Swapping residues in a minibinder against a CheW-like domain

A proline set in a strand, with valines close by, marks the binding site on this CheW-like domain-containing protein from Ammoniphilus. The starting binder, an 85-residue minibinder, lays two helices against it. Every structure and every change in binding here comes from computation, not experiment.

Target: MEQTQSVELDQELLKIVTFQVNDEEYGTNISLVNSIEKIMEITRVPNVSEYIVGVMNLRGNVIPIVDLRKRFGLPAKEFDDETRIIVLQLKEIEVGIVVDSCSSVVDINKGDIEPPPTVSGDVDTSFILGAVKIDRRLIILLDMEETIKNV

Starting binder: SGEEEEAEAEARRLVAELRNLNERLRRIEEKASKDFLIELKGVLVQAMMLLLKFLSSKEKEYARQVREAQEEARRLIREYEEANQ

Predicted structure:
Amino acid sequence: MEQTQSVELDQELLKIVTFQVNDEEYGTNISLVNSIEKIMEITRVPNVSEYIVGVMNLRGNVIPIVDLRKRFGLPAKEFDDETRIIVLQLKEIEVGIVVDSCSSVVDINKGDIEPPPTVSGDVDTSFILGAVKIDRRLIILLDMEETIKNV
Amino acid sequence: SGEEEEAEAEARRLVAELRNLNERLRRIEEKASKDFLIELKGVLVQAMMLLLKFLSSKEKEYARQVREAQEEARRLIREYEEANQ
């Protein structure tokens, strides 16, 4: 019971938030997600990475916003009613990412995580943790800290 | 493990200063001009992204760059505060 309980509760299951970028489904650990917001006013700021759209004010906090399509080298897309900003907590820093839409929150088994298949040549594999298949969906798991830290 | 302790202490100092700068921004945000706020927020974003790099790698060069960005933010805020006394 003690050994089985530890494995069953803490190490086998991972809860992820899934989202869409360029018709691919990605996921990240829900523990990193502070909130999911609709697009709101984003103010452009100077002297920052080309991947940074600007900043938004969320509850009095300045949140830098990263365009995940640009970060991945994907074609630009105009924001629409499905566009979301996922506010992530990466270490002590809050960063928002723009995604095409948010799909779901799902539980996955860590043992079901496979090495990623050959992904689109535009996405750098250095920030992909792996992939999991759920109900005919392929979800590409991202290392969000790696994805964002070199923006 | 003296180097690890030093890096952790530096991390705490840099995080605390970033939070202090954000608090100072909040106090002036309603009164400062748009152009000033855009410049200050840009410097703060630079500090935030560099700080993420330092927190992830603990490379001393990133800490130095964070301190430089935070120093610039402090300079901007000080100039604003002195001009608006």
């Amino acid at each position: 019971m003690e050994q089985t309980q530890s494995v069953e509760l803490d190490q086998e299951l991972l809860k992820i938030v899934t989202f869409q970028v360029n018709d691919e489904e990605y996921g990240t650990n829900i523990s990193l997600v502070n909130s999911i917001e609709k697009i709101m006013e984003i103010t452009r700021v100077p002297n920052v990475s080309e991947y940074i759209v600007g900043v938004m004010n969320l509850r009095g906090n300045v949140i830098p916003i990263v365009d995940l399509r640009k970060r991945f080298g994907l074609p630009a897309k105009e924001f629409d009613d499905e566009t979301r900003i996922i506010v992530l907590q990466l270490k002590e820093i809050e960063v928002g990412i723009v995604v095409d839409s948010c799909s779901s929150v799902v539980d996955i088994n860590k043992g079901d995580i496979e090495p990623p298949p050959t992904v689109s040549g535009d996405v750098d594999t250095s920030f992909i943790l792996g992939a999991v298949k759920i109900d005919r969906r392929l979800i590409i798991l991202l290392d969000m800290e790696e994805t964002i830290k070199n923006v | 493990s003296g180097e690890e302790e030093e890096a952790e202490a530096e991390a705490r100092r840099l995080v605390a200063e970033l939070r202090n700068l954000n608090e100072r921004l909040r106090r002036i945000e309603e009164k400062a001009s748009k152009d000033f706020l855009i410049e200050l927020k840009g410097v703060l974003v630079q500090a935030m992204m560099l700080l993420l790099k330092f927190l992830s790698s603990k490379e001393k060069e990133y800490a130095r760059q964070v301190r430089e960005a935070q120093e610039e933010a402090r300079r901007l805020i000080r100039e604003y505060e002195e001009a608006n006394q």

Each round alters the parent, meaning the best design so far. Swaps are always in the binder, and target residues are marked as such.

Round 1. Does combining p.Leu18Ile, p.Arg19Phe and p.Arg26His beat the parent? In helix 1, Leu18 grazes target Ile93, Arg19 forms a salt bridge with target Glu92, and Arg26 hydrogen-bonds to target Gly60 and Asn61. Result: Probably not; predicted binding falls far short. No reliable pose emerges. Losing both arginines may matter, but the swaps cannot be separated.

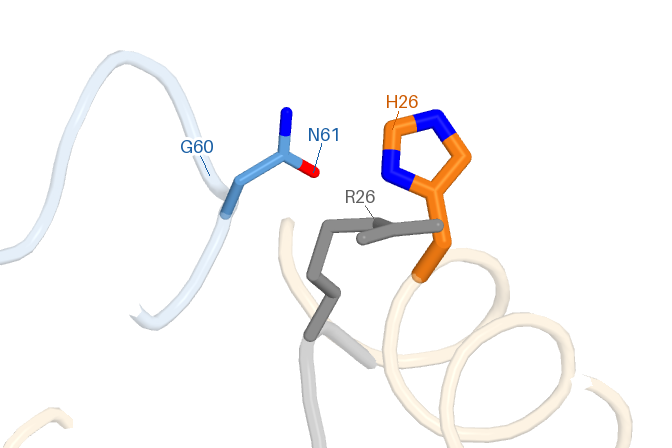
Close-up of p.Arg26His by target Gly60 and Asn61, with the old side chain gray, the new one orange and target residues blue. Throughout, dashed lines are the polar contacts of just the one model drawn; the text counts only contacts that most of the models share.

Round 2. Do p.Met48Gln, p.Met49Phe and p.Leu52Phe strengthen or weaken the complex? In helix 2, Met48 rests on target Pro64, Met49 on target Val151, and Leu52 on target Leu90, Lys91, Ile148 and Lys149. Result: They weaken it greatly in the prediction. The binder cannot be placed with confidence, and any of these changes to its nonpolar face could be responsible.

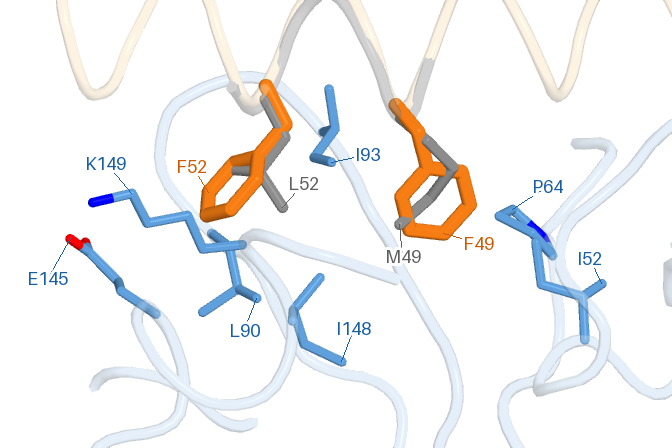
Close-up of p.Leu52Phe and p.Met49Phe with target Pro64, Leu90 and Ile148.

Round 3. Does p.Met49Phe alone, replacing the methionine against target Val151, improve, impair or maintain binding? Result: It likely impairs predicted binding. The ring keeps that contact and adds target Ile52, Pro64, Val66 and Val95. These gains do not explain the decline; perhaps flexible methionine fits with less strain.

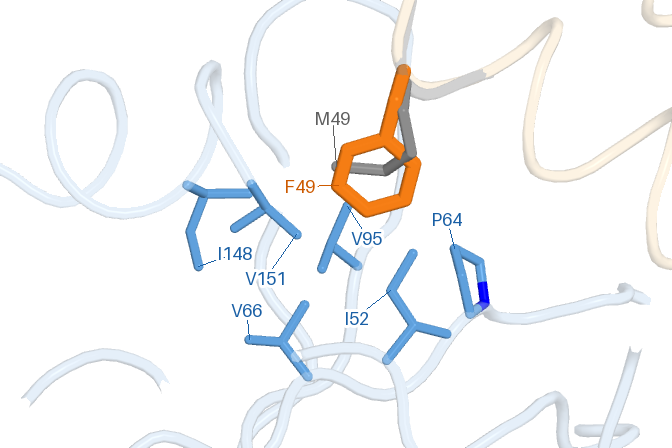
Close-up of p.Met49Phe with target Ile52, Pro64, Val66, Val95 and Val151.

Round 4. What would you expect from p.Arg19Glu, p.Arg26Lys and p.Leu52Trp? The old residues meet target Glu92, target Gly60 and Asn61, and the target's Leu90 patch, respectively. Result: Predicted binding is much weaker. No dependable pose remains. Glu19 could repel its former partner and tryptophan could be too bulky, but neither is tested alone.

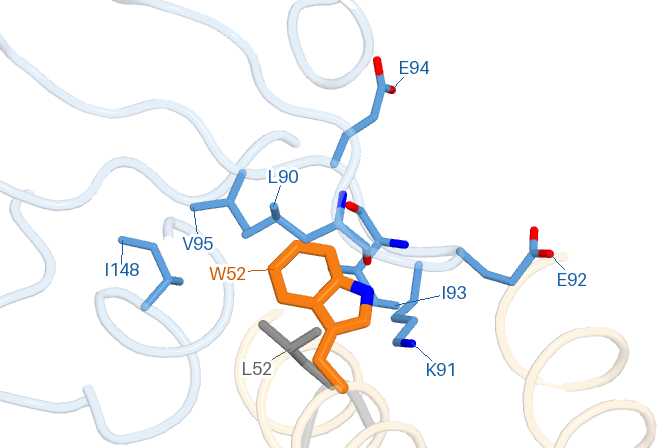
Close-up of p.Leu52Trp, overlaid on the parent's pose, with target Leu90, Lys91 and Ile148.

Round 5. Do p.Leu18Tyr, p.Glu29Gln and p.Leu51Asn make the better binder? Leu18 brushes target Ile93, Leu51 packs against it, and Glu29 hydrogen-bonds to target Asn57. Result: No, it is predicted far worse. Its placement is uncertain. A polar asparagine against isoleucine is one plausible cost among the three.

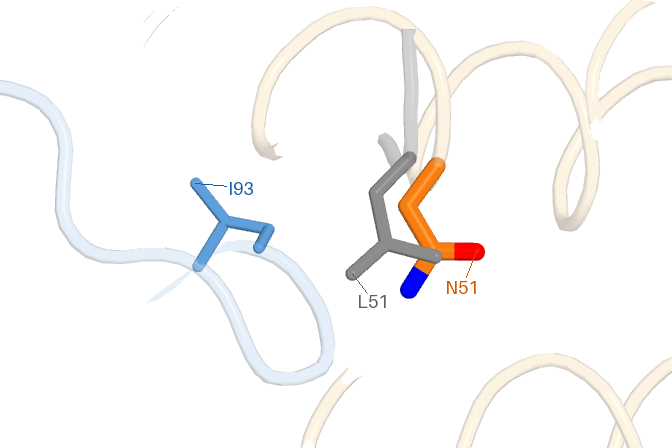
Close-up of p.Leu51Asn, overlaid on the parent's pose, with target Ile93.

Round 6. If built, would p.Lys53Arg outdo the parent? Lys53, in helix 2, leans on target Lys149. Result: Most likely yes, by prediction, and it becomes the parent. Arg53 hydrogen-bonds to the backbone of target Lys149 and Val151, though Arg26 loses its bond to target Asn61. Arginine's several donors probably suit the carbonyls at this end of the target chain.

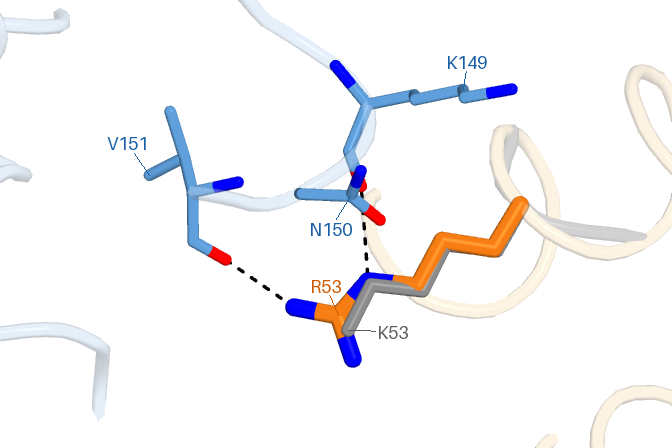
Close-up of p.Lys53Arg with target Lys149, Asn150 and Val151.

Round 7. Does p.Val45Ile strengthen or weaken the complex? Val45, in helix 2, sits against target Val48 and Pro64. Result: It sharply weakens the modelled complex. No convincing pose is found, suggesting that even one extra carbon on a branched side chain crowds this spot.

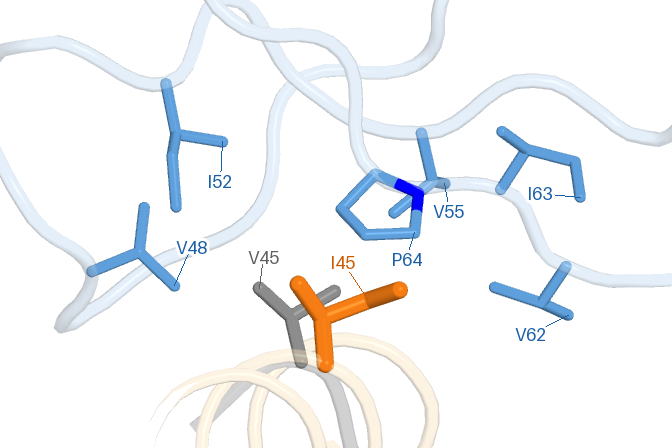
Close-up of p.Val45Ile, overlaid on the parent's pose, with target Val48, Val55 and Pro64.

Round 8. Do p.Ile38Val, p.Gln46Leu and p.Ser56Trp improve, impair or maintain binding? Along helix 2, Ile38 covers target Thr43 and Pro46, Gln46 hydrogen-bonds to the backbone of target Asn47, and Ser56 bonds to target Glu145. Result: They likely impair it badly in the model. The binder shifts: Val38 meets target Glu50, Leu46 target Leu74, and Trp56 a patch around target Pro116 and Ile140. These contacts apparently cannot replace the original fit.

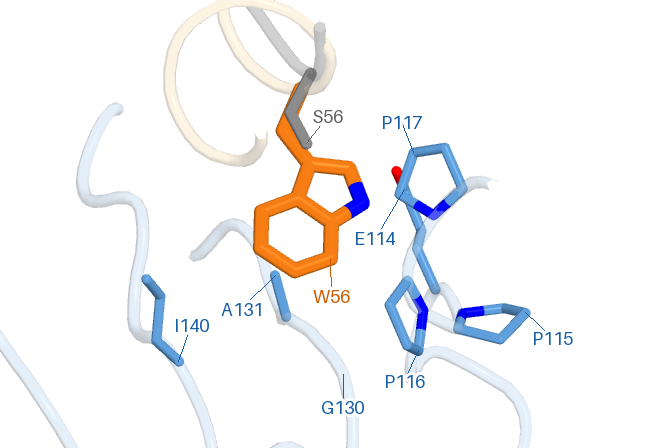
Close-up of p.Ser56Trp, with the parent overlaid on the variant's pose, by target Pro116, Pro117 and Ile140.

Round 9. What should p.Arg53Glu do to binding, given that Arg53 bonds to the backbone of target Lys149 and Val151? Result: Probably weaken it, the prediction says. Glu53 touches target Lys149 and bonds to the backbone of target Asn150, while Ser56 lets go of target Glu145. A carboxylate cannot donate to carbonyls, which may outweigh any attraction to the lysine.

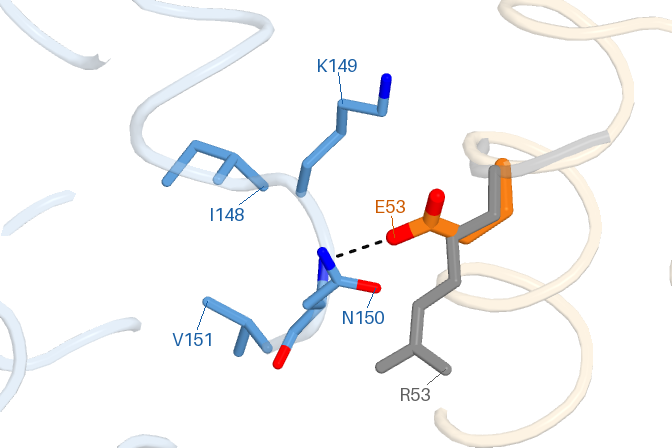
Close-up of p.Arg53Glu with target Lys149, Asn150 and Val151.

Round 10. Is the variant with p.Arg26Ser, p.Val45Met and p.Gln46Tyr the better binder? Arg26 lies on target Gly60, Val45 on target Val48 and Pro64, and Gln46 bonds to target Asn47. Result: No, predicted worse. Ser26 and Tyr46 hold no lasting contact, a possible cause. Met45 keeps valine's partners and adds target Ile52 and Val55, so a larger side chain can apparently fit if flexible.

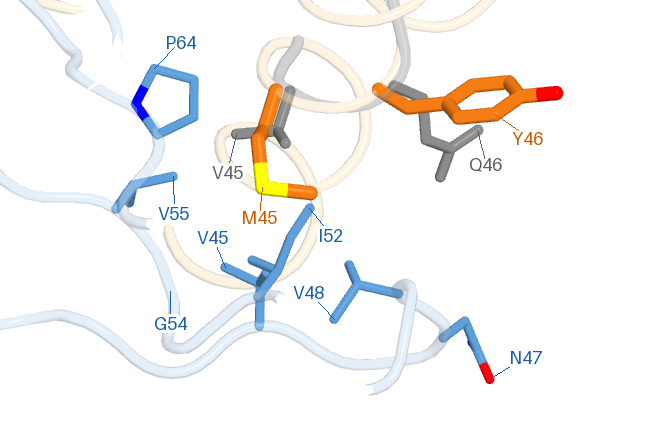
Close-up of p.Val45Met and p.Gln46Tyr with target Asn47, Val48, Ile52 and Pro64.

Round 11. Would p.Met48Gln alone beat the parent, where Met48 lies against target Pro64 and Ile93? Result: Probably not; predicted binding is far poorer. The pose becomes unreliable, probably because an amide is costly to bury against nonpolar residues. This swap could by itself account for round 2.

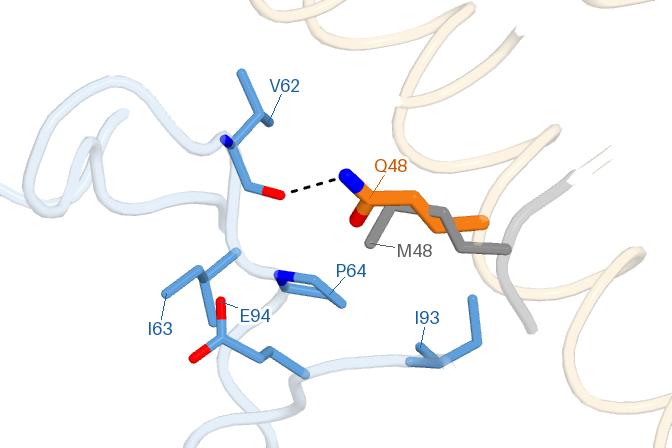
Close-up of p.Met48Gln with target Val62, Pro64 and Ile93.

Round 12. Do p.Ile38Leu, p.Leu52Ala and p.Leu55Met strengthen or weaken the complex? Ile38 touches target Thr43 and Pro46, Leu52 target Leu90, Lys91 and Lys149, and Leu55 target Lys91 and Glu92. Result: They are predicted to weaken it greatly. No pose is trustworthy. Alanine may leave a cavity, though the other swaps could contribute.

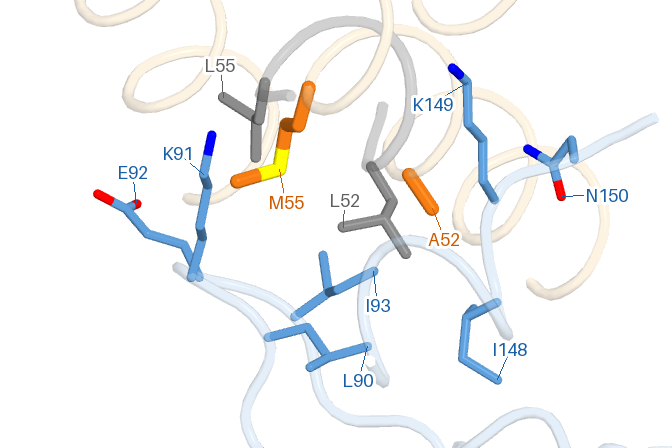
Close-up of p.Leu52Ala and p.Leu55Met with target Leu90, Lys91 and Glu92.

Round 13. Does p.Leu52Arg improve, impair or maintain binding? Leu52 nestles among target Leu90, Lys91 and Lys149. Result: It likely impairs predicted binding severely. The binder finds no clear placement, plausibly because a positive charge enters a greasy patch flanked by lysines.

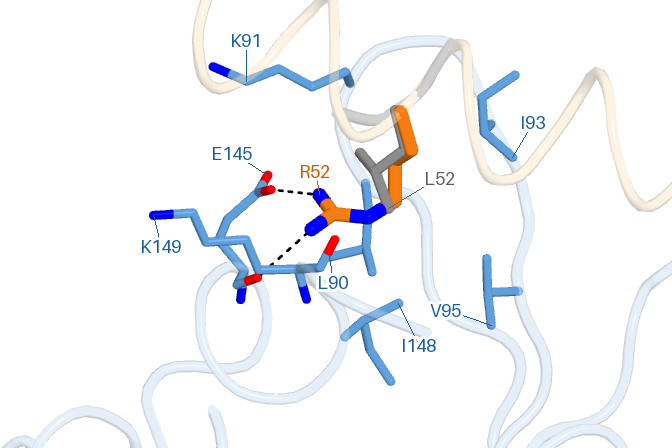
Close-up of p.Leu52Arg with target Leu90, Lys91 and Lys149.

Round 14. What would you expect from p.Val45Phe, replacing the valine against target Val48 and Pro64? Result: Much weaker predicted binding. No credible pose survives. Like isoleucine, the ring probably cannot bend into the space as methionine does.

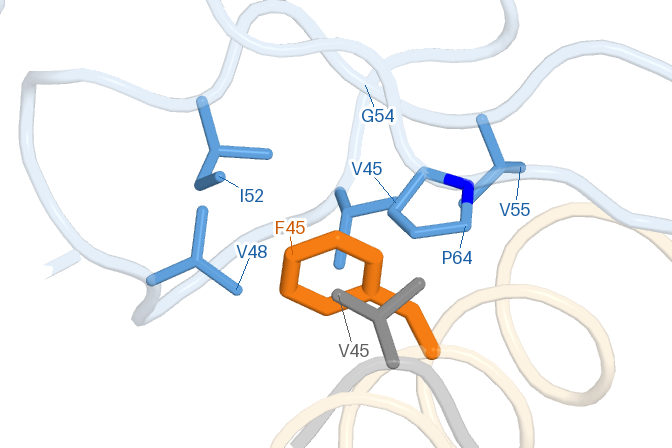
Close-up of p.Val45Phe with target Val48, Ile52 and Pro64.

Round 15. Do p.Leu25Ile, p.Arg53Met and p.Leu55Tyr give the better binder? Leu25, in helix 1, skims target Val62, Arg53 bonds to the target backbone, and Leu55 rests on target Lys91 and Glu92. Result: No, predicted worse. Ile25 has no stable partner, Met53 only packs against target Lys149 and Asn150, and Tyr55 keeps just target Lys91. The missing Arg53 bonds may contribute, despite new ones from Asn22 to target Asn61 and Val62.

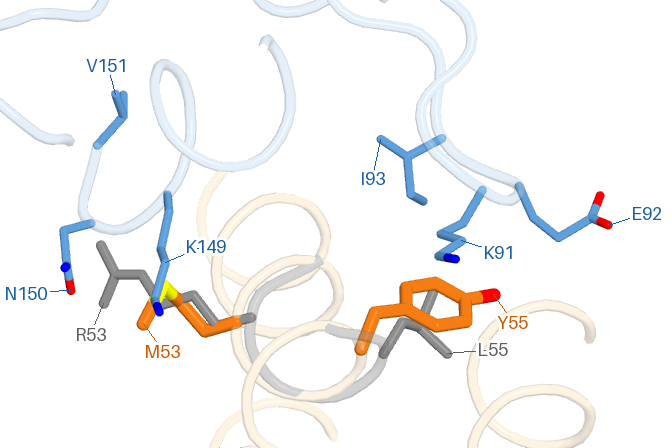
Close-up of p.Arg53Met and p.Leu55Tyr with target Lys91, Lys149 and Asn150.

Round 16. Would p.Lys34Arg, p.Leu52Phe and p.Lys60Arg together surpass the parent? Neither lysine, in helices 2 and 3, has a steady target contact, while Leu52 meets target Leu90, Lys91 and Lys149. Result: Most likely yes, by prediction, and all three carry forward. Phe52 adds target Glu145 and Ile148, and Arg26 regains its bond to target Asn61. Neither new arginine engages the target, so fuller packing by the ring is a plausible, unisolated explanation.

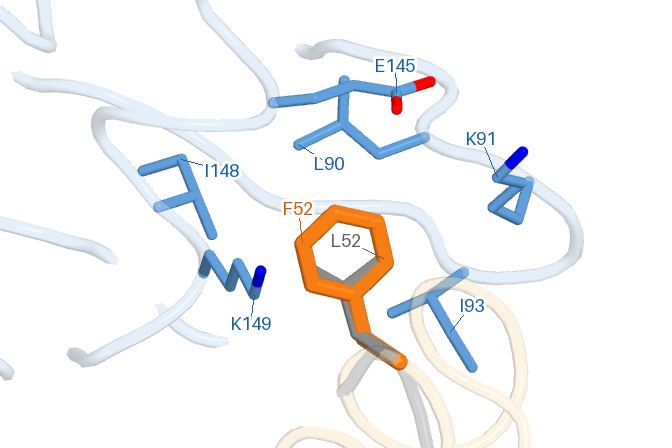
Close-up of p.Leu52Phe with target Leu90, Glu145, Ile148 and Lys149.

Round 17. Do p.Leu25Gln, p.Glu39Leu and p.Ser56Ala strengthen or weaken the complex? The old residues only brush target Val62, Pro46 and Lys91, respectively. Result: They greatly weaken the predicted complex. The pose is no longer dependable, which such light contacts do not explain.

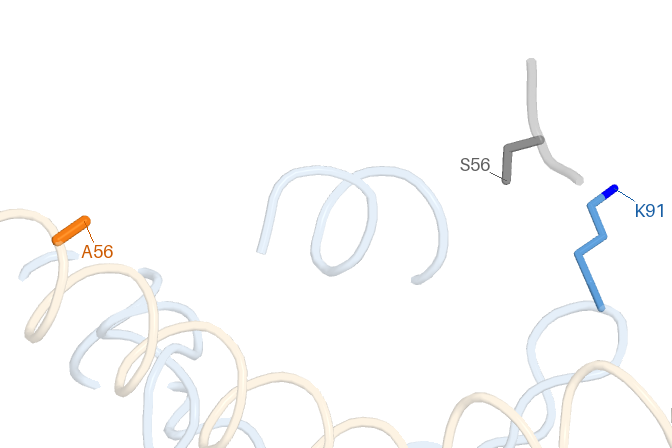
Close-up of p.Ser56Ala, overlaid on the parent's pose, with target Lys91.

Round 18. Does p.Ile38Lys improve, impair or maintain binding? Ile38 lies against target Thr43 and Pro46. Result: It likely impairs modelled binding heavily. No firm pose is found. Lysine probably packs poorly on this loop, and target Arg44 may repel it.

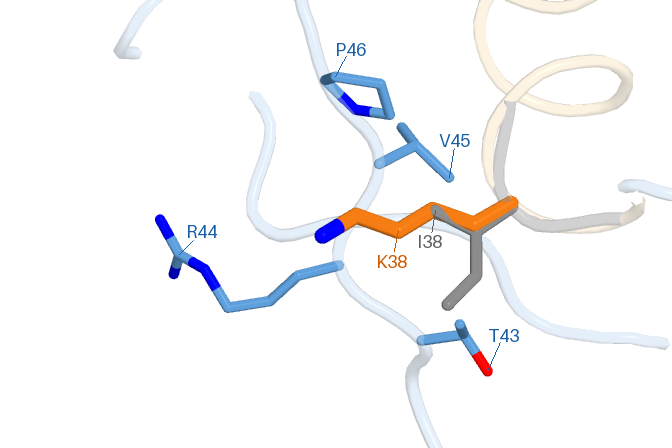
Close-up of p.Ile38Lys, overlaid on the parent's pose, with target Thr43, Arg44 and Pro46.

Round 19. What should p.Asn22Gln do to binding? Asn22, in helix 1, has no consistent target contact. Result: Probably strengthen it, the prediction says, and the swap is kept. Gln22 packs against target Val62 and hydrogen-bonds to its backbone, presumably thanks to the extra methylene's reach. Glu29 also bonds to target Asn57 and Lys41 meets target Val62, while Met48 leaves target Ile93.

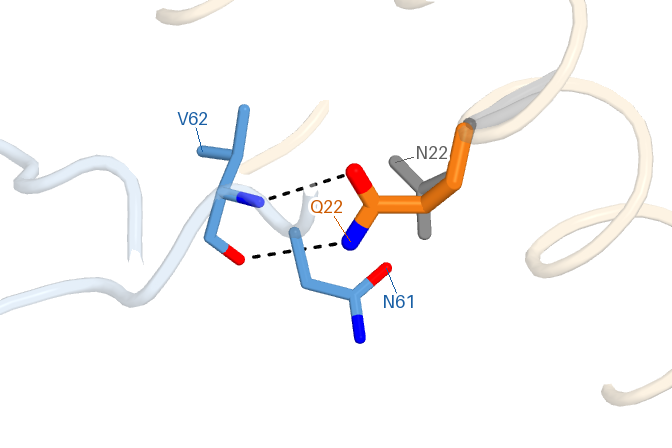
Close-up of p.Asn22Gln with target Asn61 and Val62.

The best design carries p.Asn22Gln, p.Lys34Arg, p.Leu52Phe, p.Lys53Arg and p.Lys60Arg. It is predicted to bind far better than the start, with a confidently modelled interface.

Final binder: SGEEEEAEAEARRLVAELRNLQERLRRIEEKASRDFLIELKGVLVQAMMLLFRFLSSKEREYARQVREAQEEARRLIREYEEANQ

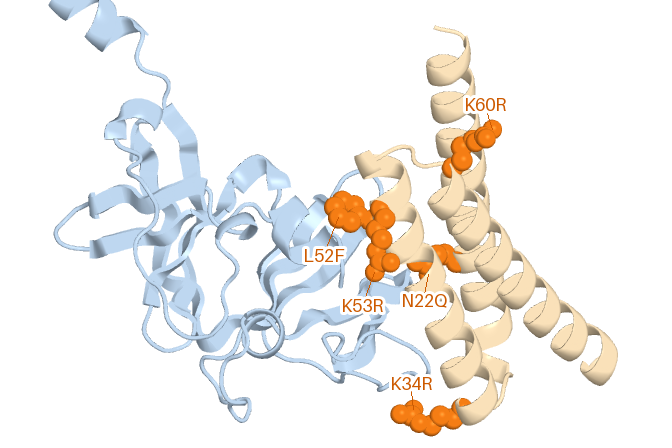
The whole final complex, with the target pale blue, the binder pale orange and side chains that differ from the start as orange spheres.

The predictions favor a closely fitted nonpolar face on helix 2: Ile38 on target Thr43 and Pro46, compact Val45 and flexible Met48 on target Pro64, and Met49 on target Val151. Position 52 suits leucine or, apparently, phenylalanine against target Leu90 and Ile148, with Leu51 and Leu55 packing alongside.

Around that face, they favor long polar side chains that reach the target backbone, especially Gln22 to target Val62 and Arg53 to target Lys149 and Val151. Arg19, Arg26, Glu29 and Gln46 add polar links, though none is tested alone. They disfavor positive charge at binder positions 38 and 52, an amide at 48, branched or rigid bulk beyond valine at 45, phenylalanine at 49 and negative charge at 53.